# Fitting an antibody to the surface of IscA

The site on IscA, an iron-binding protein from Pseudomonadota, posed a mixed chemical problem. Nonpolar side chains lay among charged groups and exposed backbone, so an antibody Fv had to cover the former without leaving the latter short of polar partners. All structures here were computer models, and the effects on binding were predicted from them, not measured.

Target: MTVKLTESAAHRVASYLQKRGHGVGLRVGVKKTGCSGYAYQLDYADQVEDGDVVFEDRGVKLIVDNSSLPFVDGTEVDFVKDGLNEAFRFRNPNAKGECGCGESFNV

Starting Fv: VH: QVQLVQSGAEVKKPGASVKVSCKASGYTFTKSAIHWVRQAPGQGLEWMGYIFMNNGVTSYHQNFKDRVTMTRDTSISTAYMELSRLRSDDTAVYYCARAELTPDMGLAMDIWGQGTTVTVSS VL: DIVMSQSPSSLSASVGDRVTITCKSSQSLLNSFNKEYQLAWYQQKPGKSPKLLIYWASERFSGVPDRFSGSGSGTDFTLTISSLQPEDFATYYCQQLKGSFTFGQGTKLEIK

In silico complex, binder last:
């Protein structure tokens, strides 16, 4: 049972939290999309809530609520630069019926 | 037809262990979690823990974490709950209950087994 | 643990009555991602397993009659039965699903 970050993603999260001046880590979850499945979501978390599961990878806390946990198991979060575009990307070899990238955020 | 069928009633002495089985049918077992919930005579429901069937990951309530073990055998679509060092106040009906692994329902318990009565008496 | 307080602990009502059962949690049940409240309601008849009625505080489970409705937000939640039927006399439990999955102590609904 793991959720992981690439070195690029971990650096981006740590840098953003330092600049923001508050927050304890990266929240990873899912929500339903239209007819095709579900999308991964990211948000910066200010606290660990009751019922959260916390993973730590490369010095960054990854926080997953219990209802998202089965869907994020085995996910690797990457931060990718492609020219001027910067975004988080998700890889999960266990996912089926996924619409590709869900809601991602740039910094 | 979706159902959970539990093993039969048990009578145990204090200090013993009990292992209750919960066999699933009519759905994809690995796309579920199984919760275990108990109910002492005349009392309310008490959550004990869950296990995800896809990867075997467990979460136990603090009151049971030192005495409970939840496992599964996906080849026979069966979940197990073992409670050790039994006391008389562990006398209860023990239920397994399914949560589908879908974002739409969270971990709500939509299908319940029939219950297994465990009596602990000296 | 998040503490769940149900009220009343018991009540008597007649067929056709409107019944309201409340459930209060010691902290917010909001899921920060999907903005839904992690609360479920169950019905249990004597000698039987519980049955799911409501999830996400207000979503009616498949096959549950529409006289059952859930409402509430934050820490305060309500199960309403709009017109009581003979088969509705049972014990009702709320449950928080945010963490540790605690149940309320139950509300026994009896025929008057």
């Amino acid at each position: 049972m793991t959720v992981k970050l690439t070195e690029s993603a971990a650096h981006r999260v740590a840098s953003y939290l330092q600049k923001r001046g508050h927050g304890v880590g990266l929240r990873v979850g899912v929500k339903k999309t239209g007819c095709s499945g579900y999308a991964y979501q990211l948000d910066y978390a200010d606290q660990v809530e009751d019922g959260d599961v916390v993973f730590e990878d490369r010095g960054v806390k990854l926080i997953v609520d219990n209802s998202s946990l089965p869907f994020v198991d085995g996910t690797e979060v990457d931060f990718v630069k492609d020219g001027l575009n910067e975004a988080f990307r998700f890889r999960n070899p266990n996912a089926k019926g996924e619409c590709g990238c869900g809601e991602s955020f740039n910094v | 037809q979706v159902q959970l069928v539990q093993s039969g009633a048990e009578v145990k002495k204090p200090g013993a262990s009990v292992k209750v089985s919960c066999k699933a049918s009519g759905y994809t077992f690995t796309k579920s979690a199984i919760h275990w919930v108990r109910q002492a005579p005349g009392q309310g429901l008490e959550w004990m823990g869950y296990i995800f069937m896809n990867n075997g990951v467990t979460s136990y309530h603090q009151n049971f974490k030192d005495r409970v073990t939840m496992t599964r055998d996906t080849s026979i679509s069966t979940a197990y709950m073992e409670l050790s060092r039994l006391r008389s106040d562990d006398t209860a009906v023990y239920y397994c209950a399914r949560a589908e692994l879908t974002p739409d329902m969270g971990l709500a318990m939509d299908i319940w087994g029939q219950g297994t009565t465990v009596t602990v008496s000296s | 643990d998040i503490v769940m307080s149900q009220s009343p602990s018991s009540l008597s009502a007649s067929v056709g009555d409107r019944v309201t059962i409340t459930c209060k949690s010691s902290q917010s049940l909001l899921n920060s991602f999907n903005k839904e409240y992690q609360l479920a309601w169950y019905q249990q008849k004597p000698g039987k397993s519980p049955k799911l009625l409501i999830y996400w505080a207000s979503e009616r489970f498949s096959g549950v009659p529409d006289r059952f409705s859930g409402s509430g937000s934050g820490t305060d939640f309500t199960l309403t039965i709009s017109s009581l039927q003979p088969e509705d006399f049972a014990t009702y439990y709320c449950q928080q699903l945010k963490g540790s999955f605690t149940f309320g102590q139950g509300t026994k609904l009896e025929i008057k």

Residues are numbered sequentially along each chain, and antibody residues are labelled heavy or light. Each variant was built on the best design so far, and its replacements were kept only where stated.

## Heavy CDR3 and the light-chain loops

Heavy L101V shortened a CDR3 leucine that rested against target Pro70. With this replacement, predicted binding declined. No reliable pose emerged, so a loss of nonpolar reach was only a possible explanation.

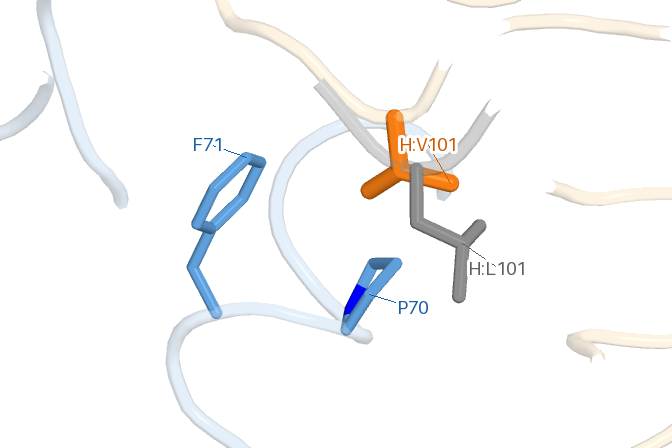
Heavy L101V beside target Pro70 and Phe71, with the old side chain gray, the new one orange and target residues blue. Only one of the repeated predictions is pictured each time, with dashes for its possible hydrogen bonds; some don't hold up in repeat predictions, and the text doesn't count them.

The next variant combined heavy L101V with light F33I, whose CDR1 phenylalanine lay across target strand residues Arg27 to Gly29 and Gln41 to Asp43. It was predicted to bind about as tightly as the best design so far. The isoleucine met target Arg27, Gly29, Val30 and Gln41, and the valine met Pro70 and Phe71. New hydrogen bonds from heavy Tyr50 and Ser59 to target Asn66 may have offset lost packing.

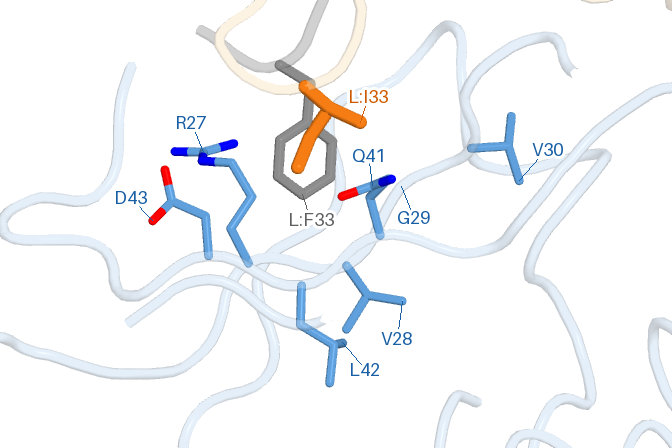
Light F33I against target Arg27 to Val30 and Gln41 to Asp43.

Light S100K put a positive charge where a CDR3 serine had grazed target Asp50. The modelled interface became neither stronger nor weaker. The lysine also only grazed the aspartate, suggesting that a nearby opposite charge added little without a salt bridge.

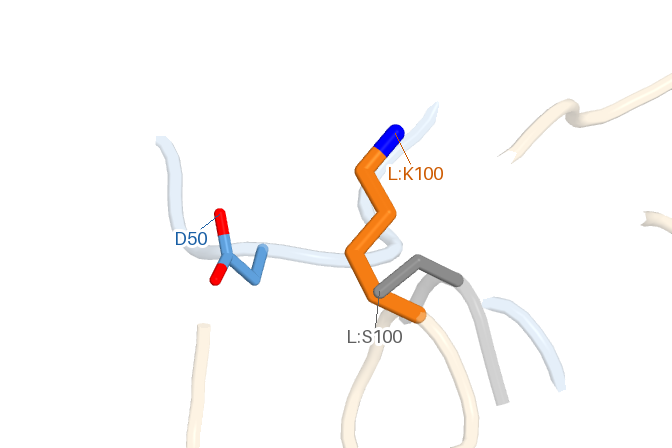
Light S100K near target Asp50.

Heavy L107M replaced a CDR3 leucine that leaned on target Asn66. Relative to the best design so far, it was predicted to bind worse. Its contacts could not be assigned with confidence, but flexible methionine may have filled the space less well than branched leucine.

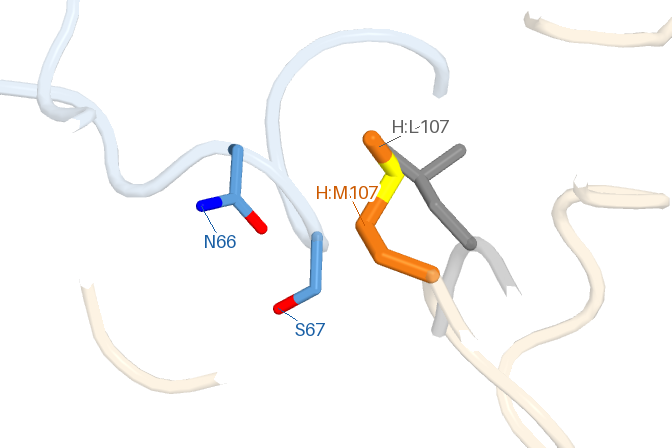
Heavy L107M near target Asn66 and Ser67.

Light F33Q exchanged the ring lying across the target strands for a polar amide. The computed verdict was impaired binding. The pose was uncertain, although the earlier tolerance of isoleucine, in a paired variant, suggested that this position preferred nonpolar bulk.

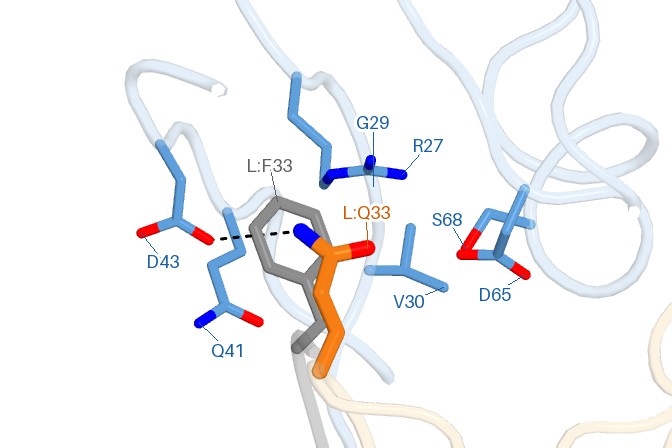
Light F33Q with target residues including Arg27, Gly29, Gln41 and Asp43.

Light N31K and light K98Y came together. The asparagine had brushed target Asp65 and Ser67, while the lysine had formed a salt bridge with target Glu49 and a backbone hydrogen bond to Asn66. When both were introduced, predicted binding held steady. Light Lys31 formed a salt bridge with target Asp65, and light Tyr98 hydrogen-bonded to Glu49 and lay against Asp50. One ion pair may have compensated for the other.

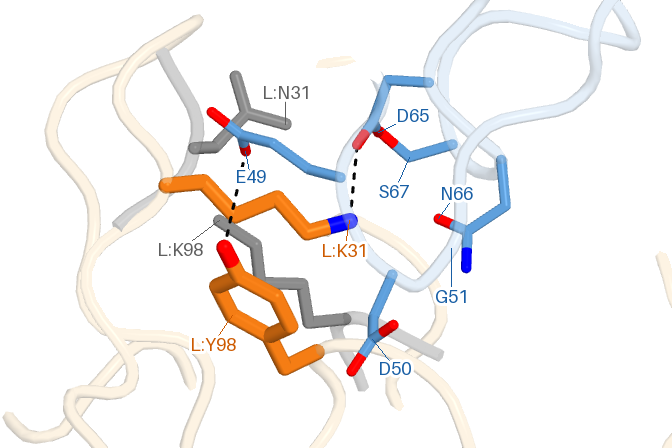
Light K98Y and N31K among target Glu49 to Gly51 and Asp65 to Ser67.

Light K98N, made alone, replaced the lysine paired with target Glu49 by a short, neutral residue. This variant was expected to bind more loosely. The model gave no dependable placement, but the likely cost was a salt bridge lost without compensation.

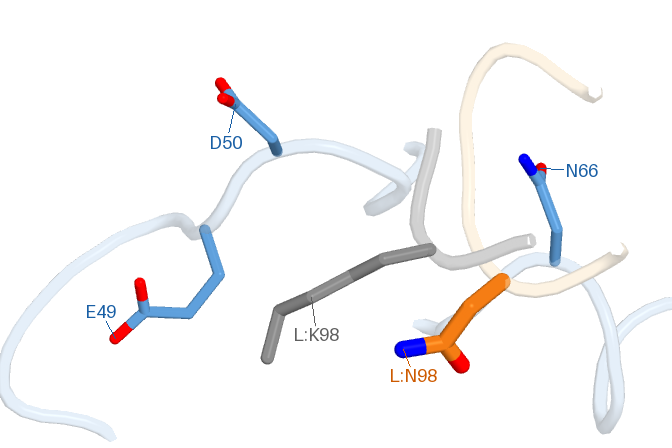
Light K98N near target Glu49, Asp50 and Asn66.

## Heavy CDR2 and the two CDR3 loops

Heavy V57I added one carbon to a CDR2 valine that touched target Met1. The computed strength of the interface stayed about the same. Isoleucine lay against target Asp73 instead, apparently trading one modest contact for another.

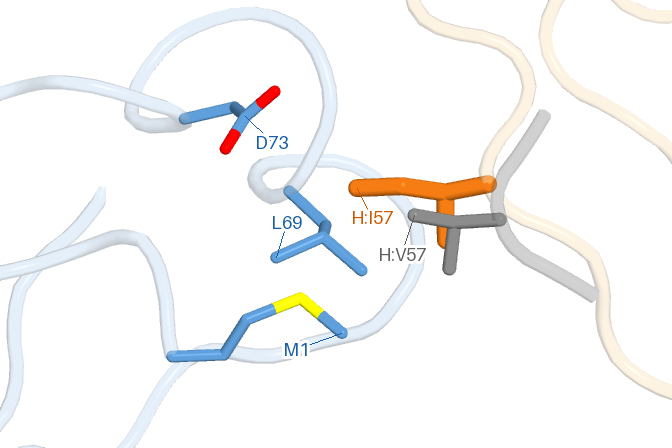
Heavy V57I with target Met1, Leu69 and Asp73.

Light F101I removed a CDR3 ring that sat against target Asn66. Predicted binding was worse than for the best design so far. The geometry remained unresolved, though a flat ring plausibly suited the planar asparagine amide better than a branched chain did.

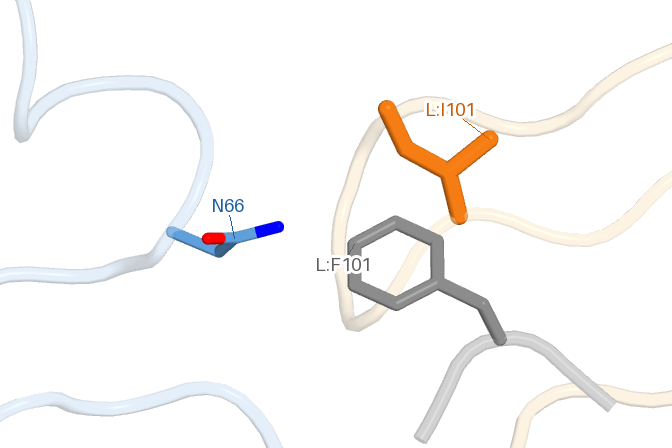
Light F101I beside target Asn66.

Heavy V57Y placed a large aromatic residue where valine had contacted target Met1. The prediction was an improvement, and the replacement was carried forward. Tyrosine kept the Met1 contact and also reached target Leu69, so its ring probably helped by spanning both nonpolar side chains.

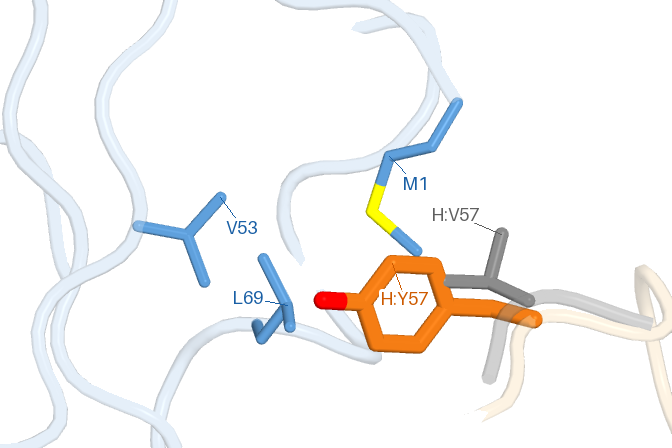
Heavy V57Y with target Met1, Val53 and Leu69.

Light K98E reversed the charge of the lysine bridged to target Glu49. When it was introduced, predicted binding fell sharply. No trustworthy pose was obtained, but repulsion from target Glu49 and Asp50 would explain why glutamate cost more than neutral asparagine.

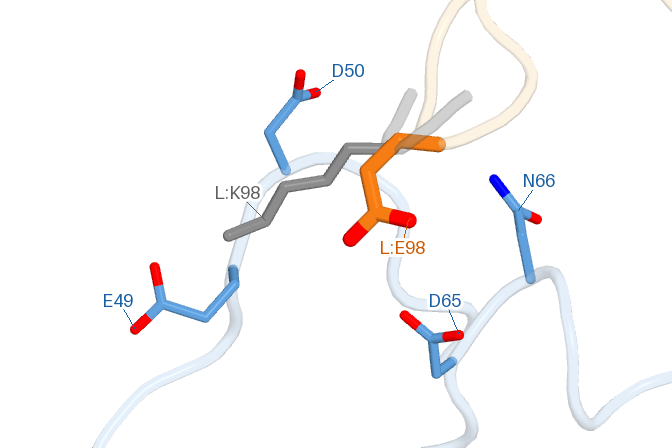
Light K98E among target Glu49, Asp50, Asp65 and Asn66.

Light G99H added a side chain to a CDR3 glycine that skimmed target Gly51 and Asn66. The variant was predicted to bind far more loosely. Histidine pressed against target Asp50 and Gly51, but light Phe33 lost target Leu42 and Asp43, and heavy Leu101 lost target Phe71. The added bulk probably shifted the antibody away from its other contacts.

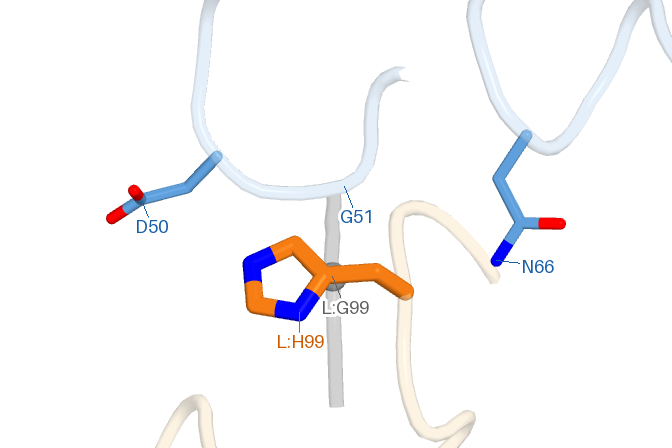
Light G99H near target Asp50, Gly51 and Asn66.

Heavy T102S removed a methyl group from a CDR3 threonine in marginal contact with target Phe71. The modelled interface was about as strong as before. Serine made only glancing contact with target Tyr38 and Phe71, implying that the methyl had contributed little.

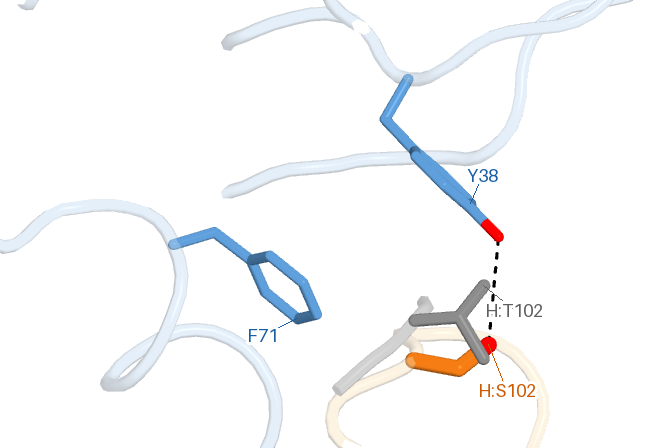
Heavy T102S near target Tyr38 and Phe71.

Heavy Y57M substituted a flexible chain for the ring spanning target Met1 and Leu69. Against the best design so far, it was expected to bind worse. Methionine touched target Val53 and Leu69 but gave up Met1, supporting the inference that covering Met1 and Leu69 together mattered.

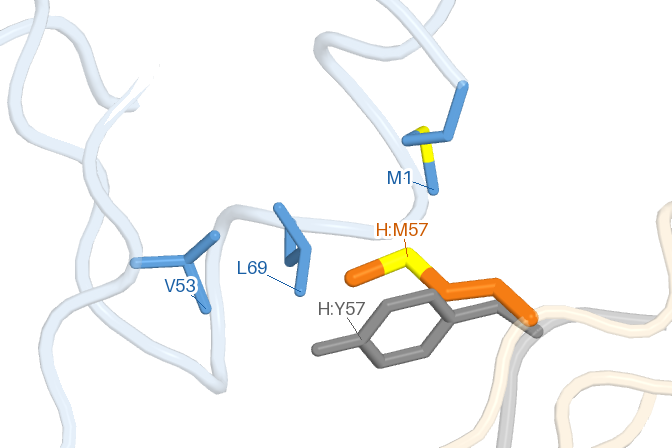
Heavy Y57M with target Met1, Val53 and Leu69.

## The target strands and the surroundings of Asn66

Light S32Y was paired with light W56F. The CDR1 serine had made no lasting target contact, and the CDR2 tryptophan had only brushed target Ser67. The computed verdict was improved binding, and both replacements were carried forward. Light Tyr32 lay against target Arg27 and Asp43 and hydrogen-bonded to the latter, whereas light Phe56 found no stable partner. The tyrosine seemed the likelier contributor, though this variant could not separate the two.

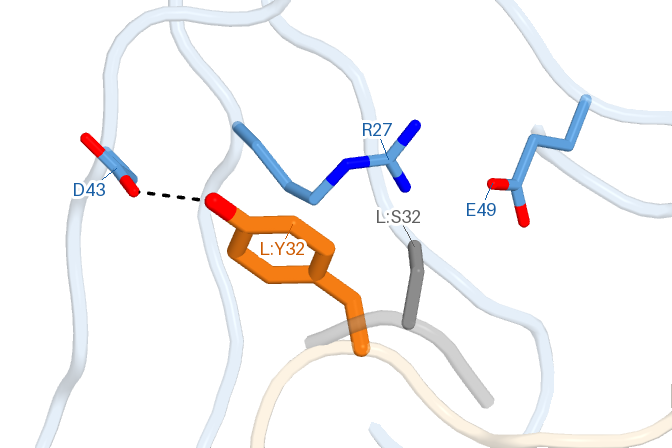
Light S32Y with target Arg27, Asp43 and Glu49.

Light F56W restored tryptophan in place of that unengaged phenylalanine. Predicted binding improved, and the replacement was kept. Tryptophan now rested on target Lys32, whose salt bridge passed from heavy Asp104 to light Glu36, while light Asn34 gained hydrogen bonds to the backbone of target Val30 and Lys32. The larger ring may have helped organize this network. With the reversal, light S32Y alone accounted for the net gain across these two variants.

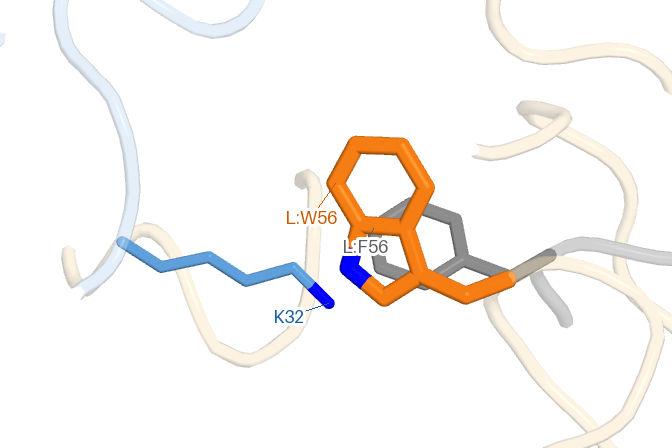
Light F56W beside target Lys32.

Heavy L107K and light F101M changed two neighbors of target Asn66. The leucine by now only grazed Asn66 and Ser67, while the phenylalanine still sat against Asn66. The pair was predicted to bind more loosely. Lysine found no consistent contact, methionine scarcely reached Asn66, and the bonds from light Asn31 to target Asp65 and light Glu36 to target Lys32 disappeared. New heavy-chain contacts with target Ser67 apparently did not compensate, though neither replacement could be blamed alone.

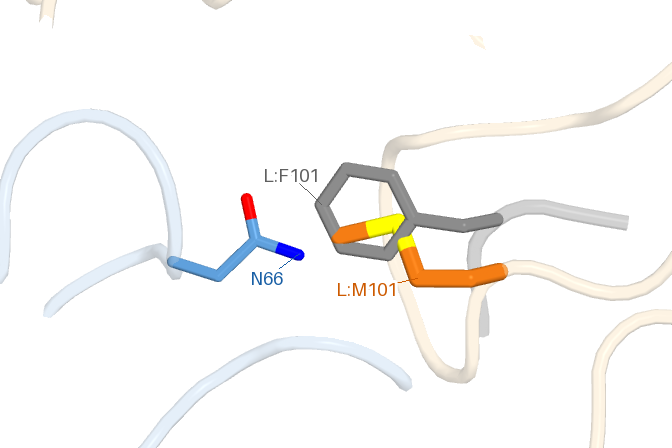
Light F101M beside target Asn66.

## The interface as a whole

The best design overall differed from the start by heavy V57Y and light S32Y. It was predicted to bind far better, and its interface was modelled with confidence.

Final Fv: VH: QVQLVQSGAEVKKPGASVKVSCKASGYTFTKSAIHWVRQAPGQGLEWMGYIFMNNGYTSYHQNFKDRVTMTRDTSISTAYMELSRLRSDDTAVYYCARAELTPDMGLAMDIWGQGTTVTVSS VL: DIVMSQSPSSLSASVGDRVTITCKSSQSLLNYFNKEYQLAWYQQKPGKSPKLLIYWASERFSGVPDRFSGSGSGTDFTLTISSLQPEDFATYYCQQLKGSFTFGQGTKLEIK

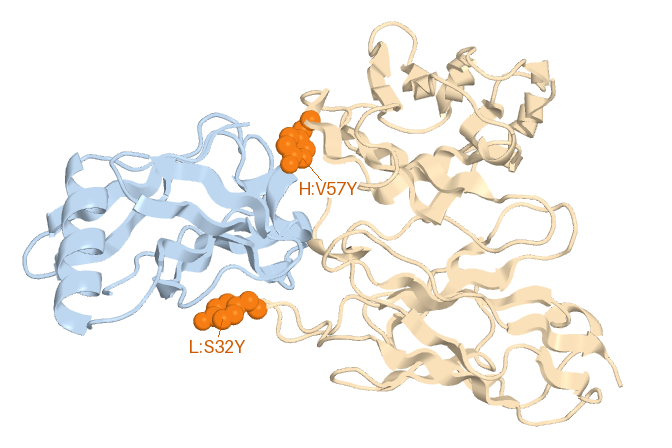
The final complex, with IscA pale blue, the antibody pale orange and the side chains changed from the start as orange spheres.

The predictions favored aromatic side chains that spanned neighboring target residues. Heavy Tyr57 and Phe52 covered target Met1 and Leu69, beside the nonpolar contacts of heavy Leu101 with Pro70 and heavy Pro103 with Phe71. Light Tyr32 and Phe33 covered the strands around target Arg27 and Asp43. Rings were also preferred at light Trp56, against target Lys32, and light Phe101, against target Asn66.

The favored polar partners were positive light Lys98 for target Glu49, negative light Glu36 for target Lys32, and the hydrogen-bonding amides of light Asn31 and Asn34. The predictions argued most strongly against a negative charge at light position 98 and against histidine's bulk in place of light Gly99. They also disfavored a polar amide at light position 33, loss of the ring at heavy 57 or light 101, and lone replacements of heavy Leu101 by valine or heavy Leu107 by methionine.